# Antibody Fv design against a phosphotransferase IIB subunit

The target was the lactose/cellobiose-specific IIB subunit of a Coriobacteriales phosphotransferase system.

Target sequence: MAIRKIMCACGSGLGSSLIVHMNTEEVVKKLGHPEIEVDHTTISDVNPTAADLFVVGADLGDFISNIPDEQKVVLTNILDKNELERKIAAHLS

Starting Fv, with heavy (HC) and light (LC) chains each numbered sequentially: VH: QVQLKESGPGILQPSQTLSLTCSFSGFSLDDDDVLISWIRQPSGKGLEWLAHIVLEEYKTYNPSLKSRLKISKDTSNNQVFLKITSVDTADTATYYCVQIDDGYWGQGTSVTVSS VL: DIVLTQSPGSLAVSLGQRATISCRASESSSSSSSNFLHWYQQKPGQPPKLLIYRASKLASGIPDRFSGSGSRTDFTLTINPVEADDVATYYCQQFKGKQITFGAGTKLEIK

Here is the predicted structure of the unmutated complex.
């Protein structure tokens, strides 16, 4: 399996990062991957070696340009679980 | 200026439900990136995290206490609430509400569960 | 579950000397641990006061004789030089996963 750890971040703070974290845990479990470790951090601590996949809010676009496209999911709405599921599923297949 | 203030019953008896309120000024709870936590401290002892909330559908509880805890918020009044059911003397502590990101702590409210 | 082990439990230091307080996390992984480890000072009858955030960053209004270092599972709070106003209990705190965990505290006294 290529993805073992997902790191979630949002530029607004720990609250929004926690939302993305909790939704990502729910989605990966629904997609049959409860073994994937999910965690969250703030934007200042994101680097390409910290995780296999990054799930971030759109407000982080300019701050994560150093993360390759194949290693990131950018959400337009952090509350939209359907968007999240579609985009994560694309990286898991 | 950010301020948090806890209020609670002061004294209650075993088996009752402890209800706590945190009131805020200097920021708004209708911002979906504000994380509010409840933390307690028995006299002369360490700090124990109880729960935190961002939105009503996004809450986390201390697993050892989860069955007794309920956190909620009222954005229109800038308040966060915590309930602890079936209290006993082990729940005697000072209770703090905390905005964790920036380290803003309320002054705490003392709660005694007397037998 | 994440356990934070502080050592020592209490510490007596002469004025002007260096105090060193250790915090060790039970989980050995994740750079995010160093990003969410905080140090607090608490005096009797007061709420905790943030000293150091994200392992090494000095909180606003805190004198630079307080410093933090470490990463992953091993973190250190250093007070140098120790002053009389530093008599307090010091806690480390970590936000890992969805949970907040505190160390048991270290009491600092002047000998």
């Amino acid at each position: 399996m290529a993805i073992r750890k997902i790191m979630c971040a949002c530029g607004s703070g720990l609250g929004s990062s926690l939302i993305v974290h909790m939704n990502t845990e729910e989605v990966v479990k629904k997609l049959g991957h409860p073994e994937i470790e999910v965690d969250h951090t703030t934007i200042s601590d994101v680097n390409p070696t910290a995780a296999d996949l990054f799930v971030v809010g759109a407000d982080l676009g300019d701050f994560i340009s150093n993360i390759p496209d194949e290693q990131k999911v950018v959400l337009t709405n952090i509350l939209d679980k359907n968007e999240l599921e579609r985009k994560i599923a694309a990286h898991l297949s | 200026q950010v301020q948090l203030k806890e209020s609670g019953p002061g004294i209650l008896q075993p088996s009752q439900t402890l209800s706590l309120t945190c009131s805020f000024s200097g920021f708004s709870l209708d911002d979906d990136d504000v994380l509010i936590s409840w933390i307690r401290q028995p006299s002369g002892k360490g700090l124990e995290w109880l729960a935190h909330i961002v939105l009503e559908e996004y809450k986390t509880y201390n697993p050892s206490l989860k069955s007794r805890l309920k956190i909620s918020k009222d954005t229109s009044n800038n308040q966060v609430f915590l309930k602890i059911t079936s209290v006993d003397t082990a729940d005697t502590a000072t209770y703090y509400c905390v905005q964790i990101d920036d380290g803003y702590w309320g002054q705490g409210t003392s709660v005694t569960v007397s037998s | 579950d994440i356990v934070l082990t502080q050592s020592p439990g209490s510490l007596a230091v002469s004025l002007g000397q260096r105090a060193t307080i250790s915090c060790r996390a039970s989980e050995s992984s994740s750079s995010s641990s160093s990003n969410f480890l905080h140090w607090y000072q608490q005096k009797p009858g007061q709420p905790p006061k943030l000293l150091i955030y994200r392992a090494s960053k000095l909180a606003s209004g805190i004198p630079d004789r307080f410093s933090g270092s470490g990463s992953r599972t091993d973190f250190t709070l250093t007070i140098n030089p120790v002053e009389a106003d530093d008599v307090a209990t010091y806690y480390c705190q970590q936000f890992k996963g969805k949970q907040i965990t505190f160390g048991a505290g270290t009491k600092l006294e002047i000998k």

All structures and binding outcomes here were computed, and none was measured.

## Target L14 and the nearby loops

Round 1 tried LC R54->Y in CDR-L2, where the arginine grazed target T42 and S44. Relative to the parent sequence, at this point the starting design, the edit was predicted to be detrimental to binding. The tyrosine rested against target L14 and T42, but HC H52 lost target L18. A bulky ring here may have disturbed the fit elsewhere.

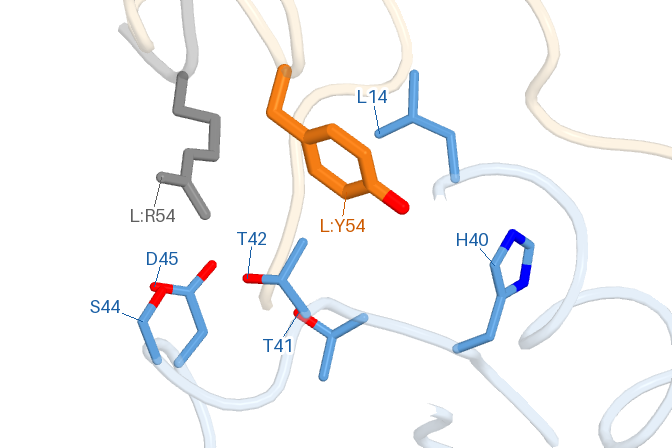
LC R54->Y near target L14, T42 and S44, with the old side chain gray, the new one orange and target residues blue. Here and below, any dashes link polar atoms that lie close in one sampled model; the discussion ignores those that don't recur across predictions.

Round 2 combined HC L35->G / LC F95->I. The CDR-H1 leucine had brushed target L14, G15 and L18, and the CDR-L3 phenylalanine lay against target L14 and H40. The binder's modelled hold loosened. The glycine made no lasting contact, the isoleucine kept only L14, and HC H52 lost target L18, although HC D101 gained target G13. Reduced hydrophobic cover was a plausible cause, but the edits could not be separated.

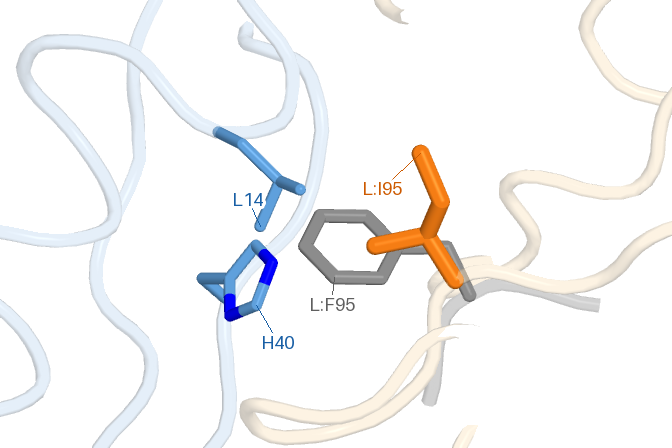
LC F95->I beside target L14 and H40.

Round 3 made LC N35->G in CDR-L1, replacing an asparagine hydrogen-bonded to target D45. The edit was predicted to strengthen binding and entered the parent sequence. The glycine only skimmed target T42, but HC I100 gained target L14, and LC K98 exchanged target M22 for H21. Removing the side chain may have let the binder settle better, outweighing the lost bond.

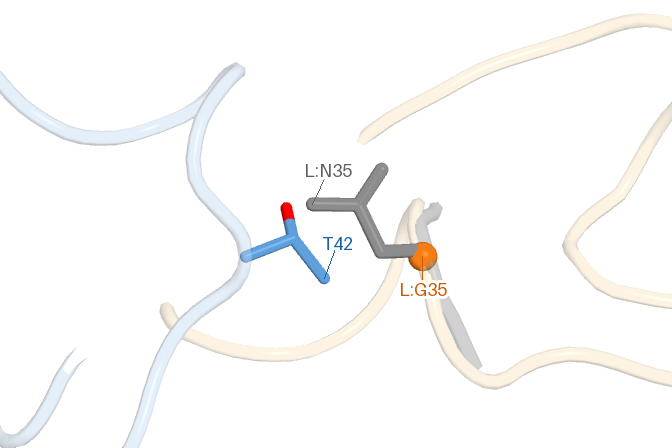
LC N35->G near target T42, with the old binder overlaid on the new pose.

Round 4 tested LC F36->L, at a CDR-L1 ring that covered target L14 and T42. The variant reduced predicted binding. The pose shifted, leaving the leucine in faint contact with target L18 and H40. HC D33 gained a hydrogen bond to target S12 and LC F95 reached target L18, but HC I100 lost target L14. The broad ring had probably helped seat the binder.

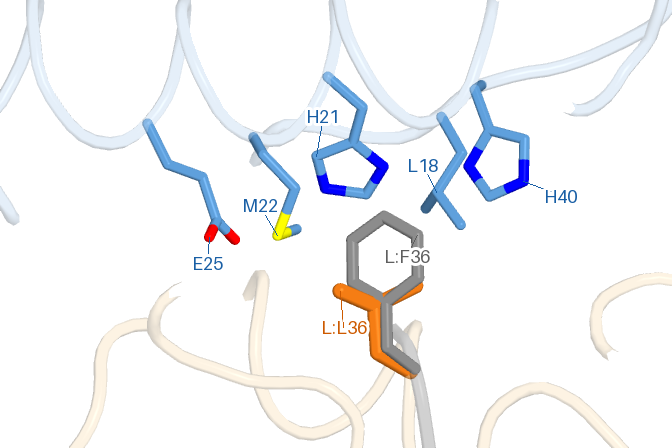
LC F36->L near target L18 and H40, with the old binder overlaid on the new pose.

Round 5 paired HC D101->S / LC S32->I. The CDR-H3 aspartate touched target G13 and L14 and hydrogen-bonded to the L14 backbone, while the CDR-L1 serine grazed target D45. The pair was expected to come out level with the parent sequence and was not kept. HC S101 only brushed target L14 and G15, and LC I32 had no stable contact. New hydrogen bonds, from HC D32 to target S16 through their backbones and from LC S33 to target T42, may have compensated.

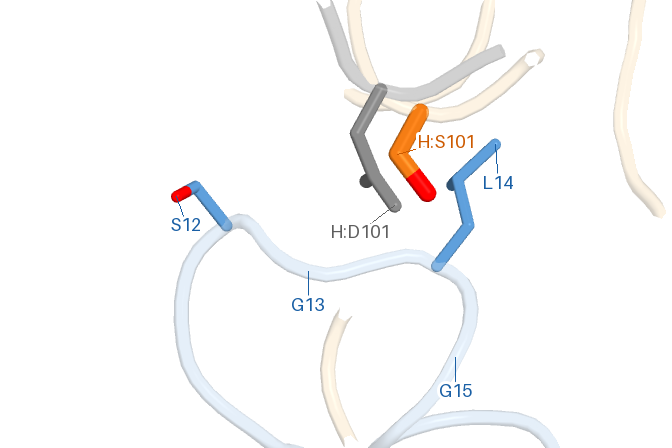
HC D101->S beside target S12, G13, L14 and G15.

## The target's strands and helix face

Round 6 introduced LC S31->Y / LC S32->A in CDR-L1. S31 had hydrogen-bonded to target D39, and S32 lightly touched target D45. The pair was predicted to benefit binding, and both edits were carried forward. The tyrosine lay against target K5, while the alanine made no persistent contact. An aromatic ring can suit a lysine's long aliphatic stem, though neither edit was tested alone.

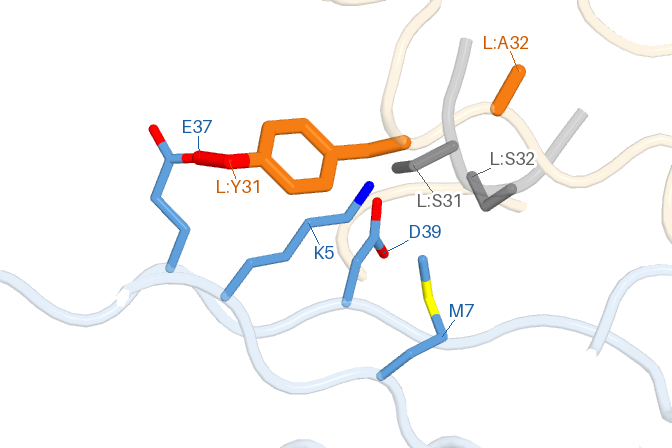
LC S31->Y / LC S32->A near target K5, M7, E37 and D39, with the old binder overlaid on the new pose.

Round 7 tried LC K98->T in CDR-L3. The lysine ran along target helix residues L18, H21 and E25 and formed a salt bridge with E25. The computed hold on the target loosened. Threonine kept L18 and H21 but lost E25, and HC I100 left target L14. The short, neutral side chain apparently could not replace lysine's reach and charge.

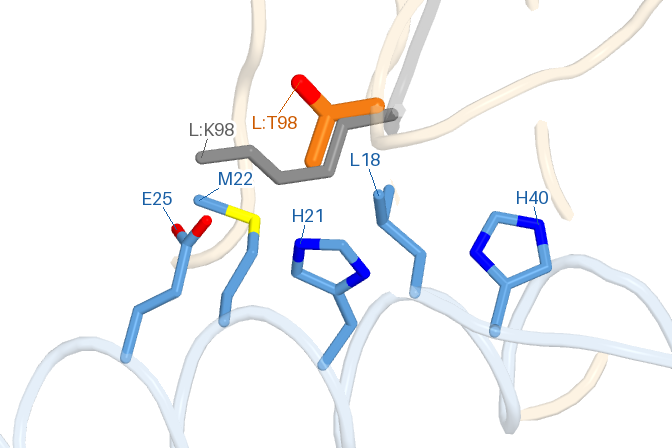
LC K98->T beside target L18, H21 and E25.

Round 8 combined LC S33->G / LC K98->D. The serine had hydrogen-bonded to target T41, and the lysine spanned the helix to target E25. The edits were predicted to weaken binding greatly, and the variant could not be placed reliably. Repulsion between the aspartate and E25 was a reasonable suspect, but losing the serine may also have mattered.

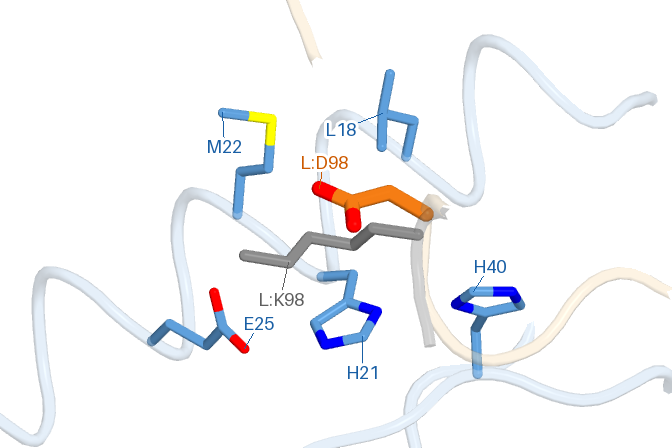
LC K98->D near target L18, H21 and E25, with the variant overlaid on the earlier pose.

Round 9 tested HC Y58->D / LC F95->L. The CDR-H2 tyrosine covered target I19, M22, N23 and L79 and hydrogen-bonded to N23. The phenylalanine touched target L14, L18 and H40. The variant sharply reduced predicted binding. In a different pose, the aspartate formed a salt bridge with target K81 and the leucine met target L18 and M22. These contacts seemed a poor exchange for the aromatic packing.

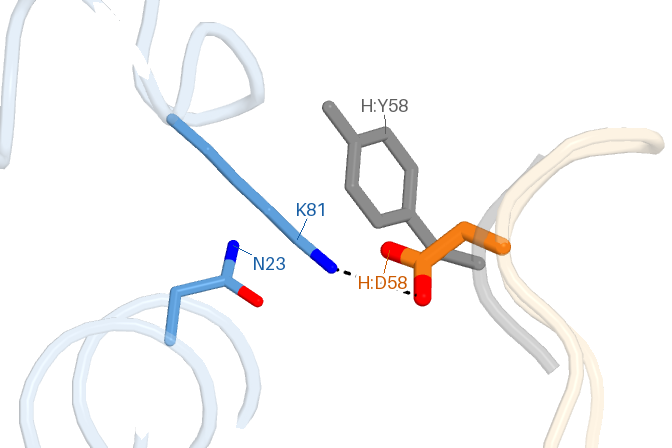
HC Y58->D near target N23 and K81, with the old binder overlaid on the new pose.

## Around target T41 and T42

Round 10 made HC I100->E / LC R54->N. The CDR-H3 isoleucine had rested on target L14, and the arginine now skimmed target G11 and G13. The pair was expected to come out ahead and joined the parent sequence. Both new residues made only faint contact, HC E100 with target L14 and LC N54 with target G11 and T42. Elsewhere, LC S33 gained target M7, LC F36 gained target S17, and the LC G35 backbone hydrogen-bonded to target T41. The benefit may have come indirectly, through a closer CDR-L1 fit, and could not be assigned to either edit.

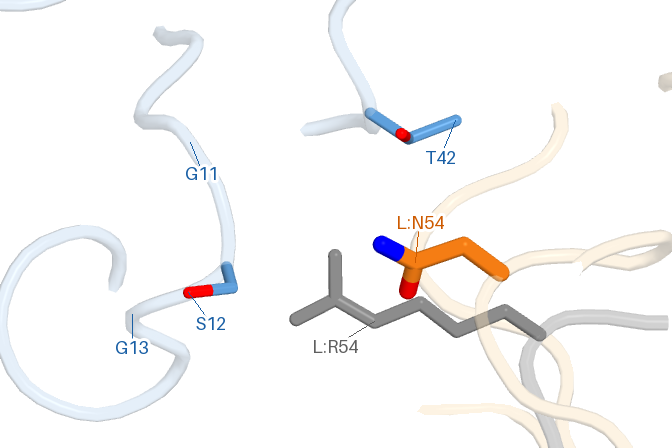
LC R54->N near target G11, S12, G13 and T42.

Round 11 paired LC S34->V / LC G35->D. Both old residues made backbone hydrogen bonds to target T41, and S34 also bonded to target D45 through its backbone and side chain. The pair was predicted to be highly detrimental to binding, and no dependable pose emerged. Valine lacks the hydroxyl, and aspartate adds bulk and negative charge near D45, so either could have disrupted the loop.

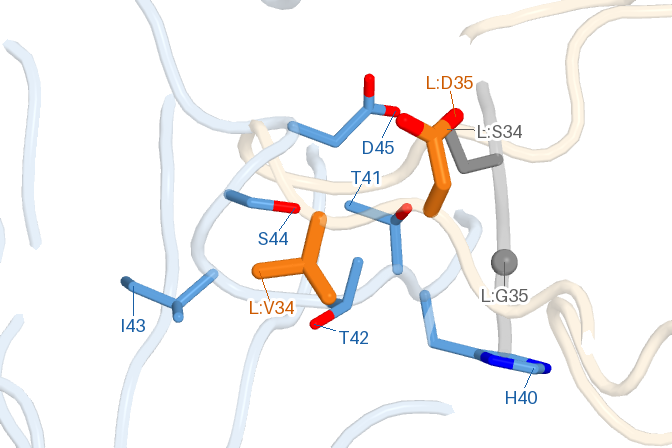
LC S34->V / LC G35->D near target T41, T42 and D45, with the variant overlaid on the earlier pose.

Round 12 tried LC G35->L alone, at the glycine whose backbone bonded to target T41. The modelled hold loosened. The leucine merely brushed target T41 and T42, and the backbone bond disappeared. LC S34 lost its side-chain bond to target D45 and LC F36 lost target S17, though LC K98 regained target M22. Together with round 3, this suggested that the loop fitted best without a side chain here.

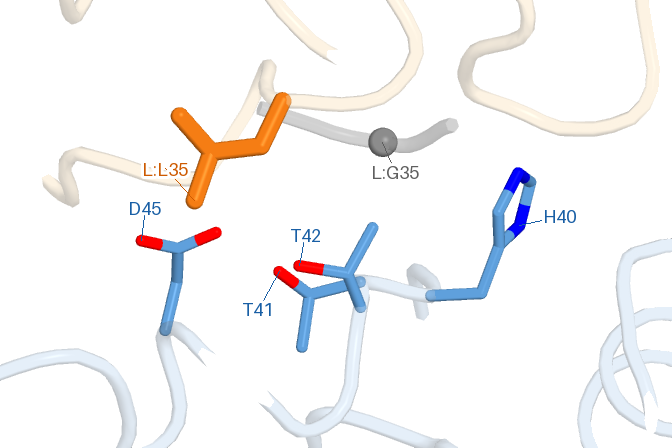
LC G35->L beside target H40, T41, T42 and D45.

## Along the target helix and out to K5

Round 13 combined HC L35->G / HC Y58->D. The leucine touched target L14, and the tyrosine lay across target I19, M22 and N23, hydrogen-bonding to N23. The edits were predicted to weaken binding severely, leaving no credible pose. Both removed hydrophobic surface facing the helix, a likely cause, but neither was ever tried alone.

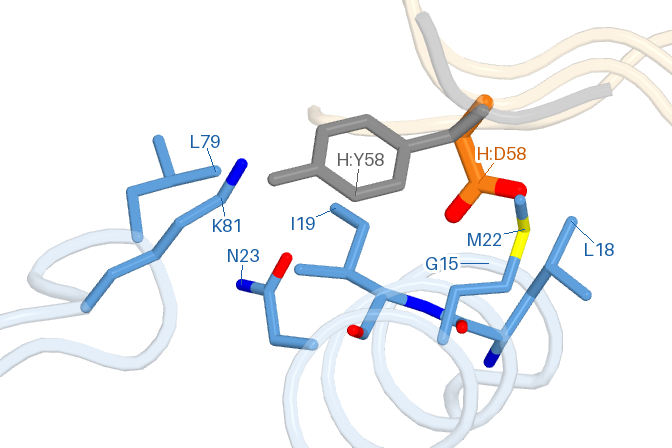
HC Y58->D near target I19, M22 and N23, with the variant overlaid on the earlier pose.

Round 14 tested LC F36->T / LC K98->Y. The phenylalanine contacted target L14, S17, T41 and T42. The lysine had its helix contacts, its salt bridge to target E25 and a backbone bond to target H40. The variant reduced predicted binding. Threonine made no lasting contact, and CDR-L1 lost backbone bonds to target T41 and D45. The tyrosine covered target L18, H21, M22 and E25, with a hydrogen bond replacing the salt bridge. Losing either the ring or the charge could have been responsible.

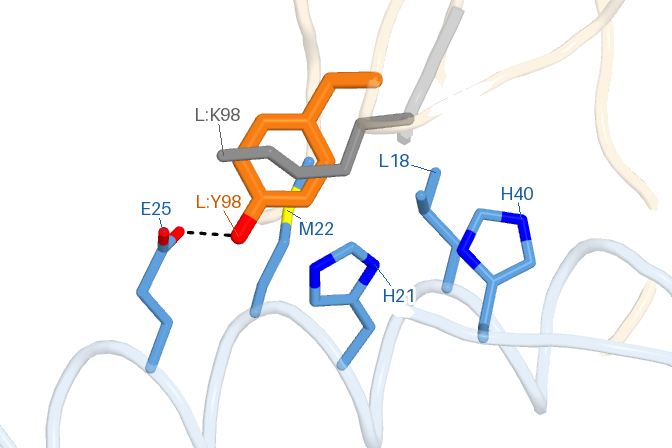
LC K98->Y beside target L18, H21, M22 and E25.

Round 15 made HC L35->Q / HC D101->L, changing a leucine that touched target L14 and an aspartate bonded to the L14 backbone. The pair was expected to come out far behind the parent sequence. Glutamine kept L14 and hydrogen-bonded to the target G15 backbone, while the new leucine only grazed target S12. Exposed backbone amides at the start of a helix generally suit polar partners, so leucine may have been a mismatch where serine had been tolerated in round 5. Burying the polar glutamine may also have been costly.

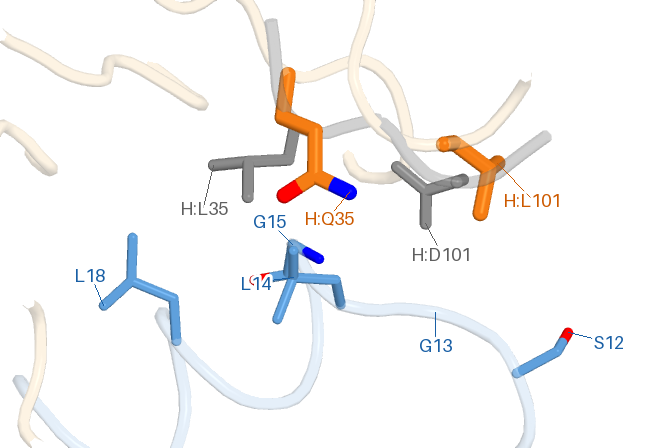
HC L35->Q / HC D101->L near target S12, L14 and G15.

Round 16 tried LC Y31->R, at the tyrosine lying against target K5. The edit was predicted to be neutral for binding and was not adopted. Arginine kept the K5 contact and added a backbone hydrogen bond to K5 and a salt bridge with target D52. LC S33 gained a bond to target D39, but LC E27 came close to the like-charged target E37, possibly offsetting the gains.

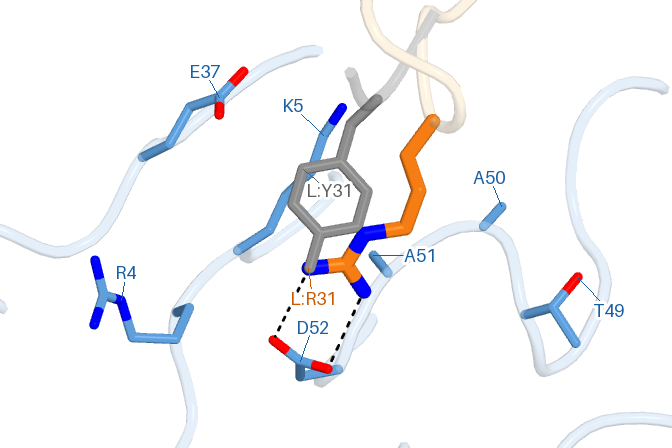
LC Y31->R near target K5, E37 and D52.

Round 17 tested LC K98->R, again replacing the lysine that reached along the helix to target E25 and backbone-bonded to target H40. The computed hold loosened. Arginine preserved the salt bridge and added target M22, but the H40 bond vanished, as did CDR-L1 contacts with target M7 and S17 and the LC G35 bond to target T41. Charge alone seemed insufficient, and the larger head group may have displaced the light chain.

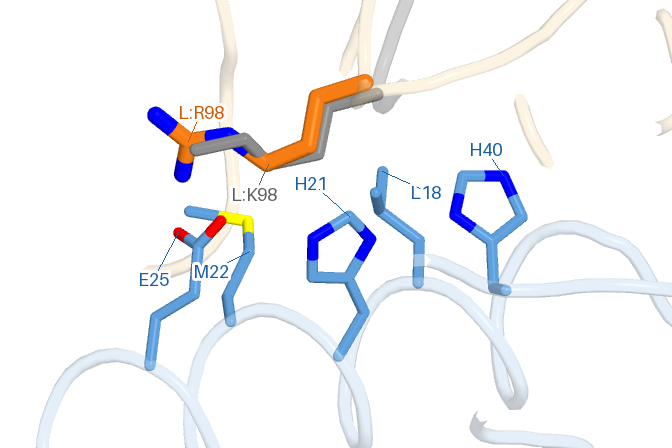
LC K98->R beside target H21, M22, E25 and H40.

Round 18 paired HC Y58->R / LC S34->V. The tyrosine had covered target I19, M22 and N23, and the serine had hydrogen-bonded to target T41 and D45. The edits were predicted to weaken binding drastically, with no trustworthy pose. Altering contacts on both sides of the site probably destabilized the fit, though each edit's share was unknown.

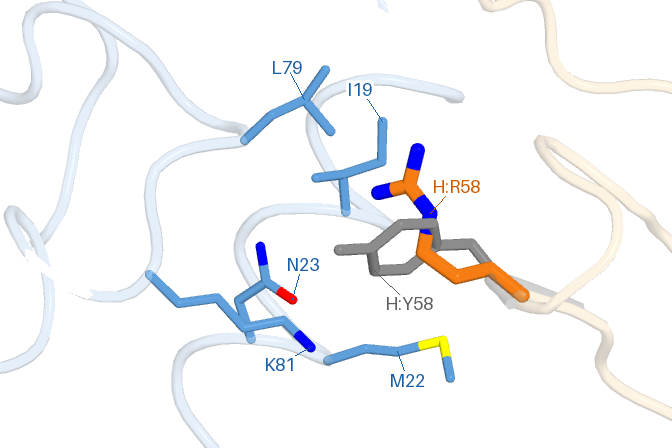
HC Y58->R near target I19, M22 and N23, with the variant overlaid on the earlier pose.

## The whole interface

The best design came from round 10 and carried HC I100->E with LC S31->Y / S32->A / N35->G / R54->N. It was predicted to bind far better than the starting design, with a confidently modelled interface.

Final sequence: VH: QVQLKESGPGILQPSQTLSLTCSFSGFSLDDDDVLISWIRQPSGKGLEWLAHIVLEEYKTYNPSLKSRLKISKDTSNNQVFLKITSVDTADTATYYCVQEDDGYWGQGTSVTVSS VL: DIVLTQSPGSLAVSLGQRATISCRASESSSYASSGFLHWYQQKPGQPPKLLIYNASKLASGIPDRFSGSGSRTDFTLTINPVEADDVATYYCQQFKGKQITFGAGTKLEIK

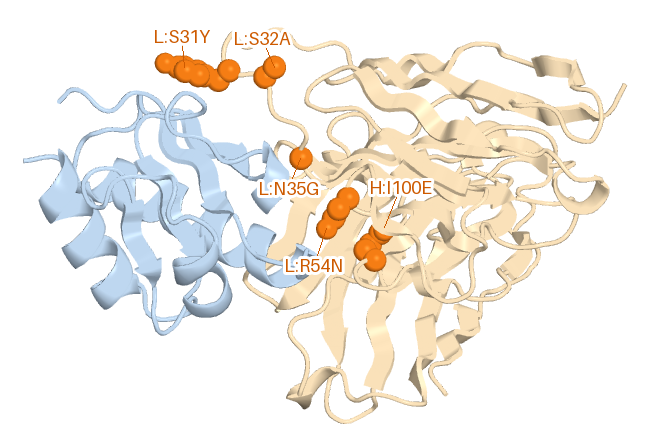
The final complex, with the target pale blue, the binder pale orange and side chains that differ from the start as orange spheres.

The predictions favored hydrophobic cover of the target helix, with LC F36, LC F95 and HC L35 around target L14, and HC V54 and Y58 over target I19. LC F36 had the clearest support for an aromatic ring, since the other positions were edited only in pairs or not at all. At the target L14 backbone, a polar residue such as HC D101 appeared suitable. Target E25 was best served by lysine at LC 98, which outperformed even arginine.

Along target T41 and D45, the predictions favored a close, hydrogen-bonding CDR-L1, with glycine at LC 35 and, less certainly, serine at LC 34. Target K5 accepted a large side chain at LC 31, either tyrosine or arginine.

The changes to avoid, on these predictions, were bulk at LC 35, tyrosine at LC 54, smaller residues at LC 36 and any tested replacement of LC K98. Paired edits also argued against trimming HC L35 or LC F95, or putting a charge at HC 58. A new salt bridge or hydrogen bond did not by itself improve predicted binding, and the favored designs kept the helix covered while letting CDR-L1 lie close to the target.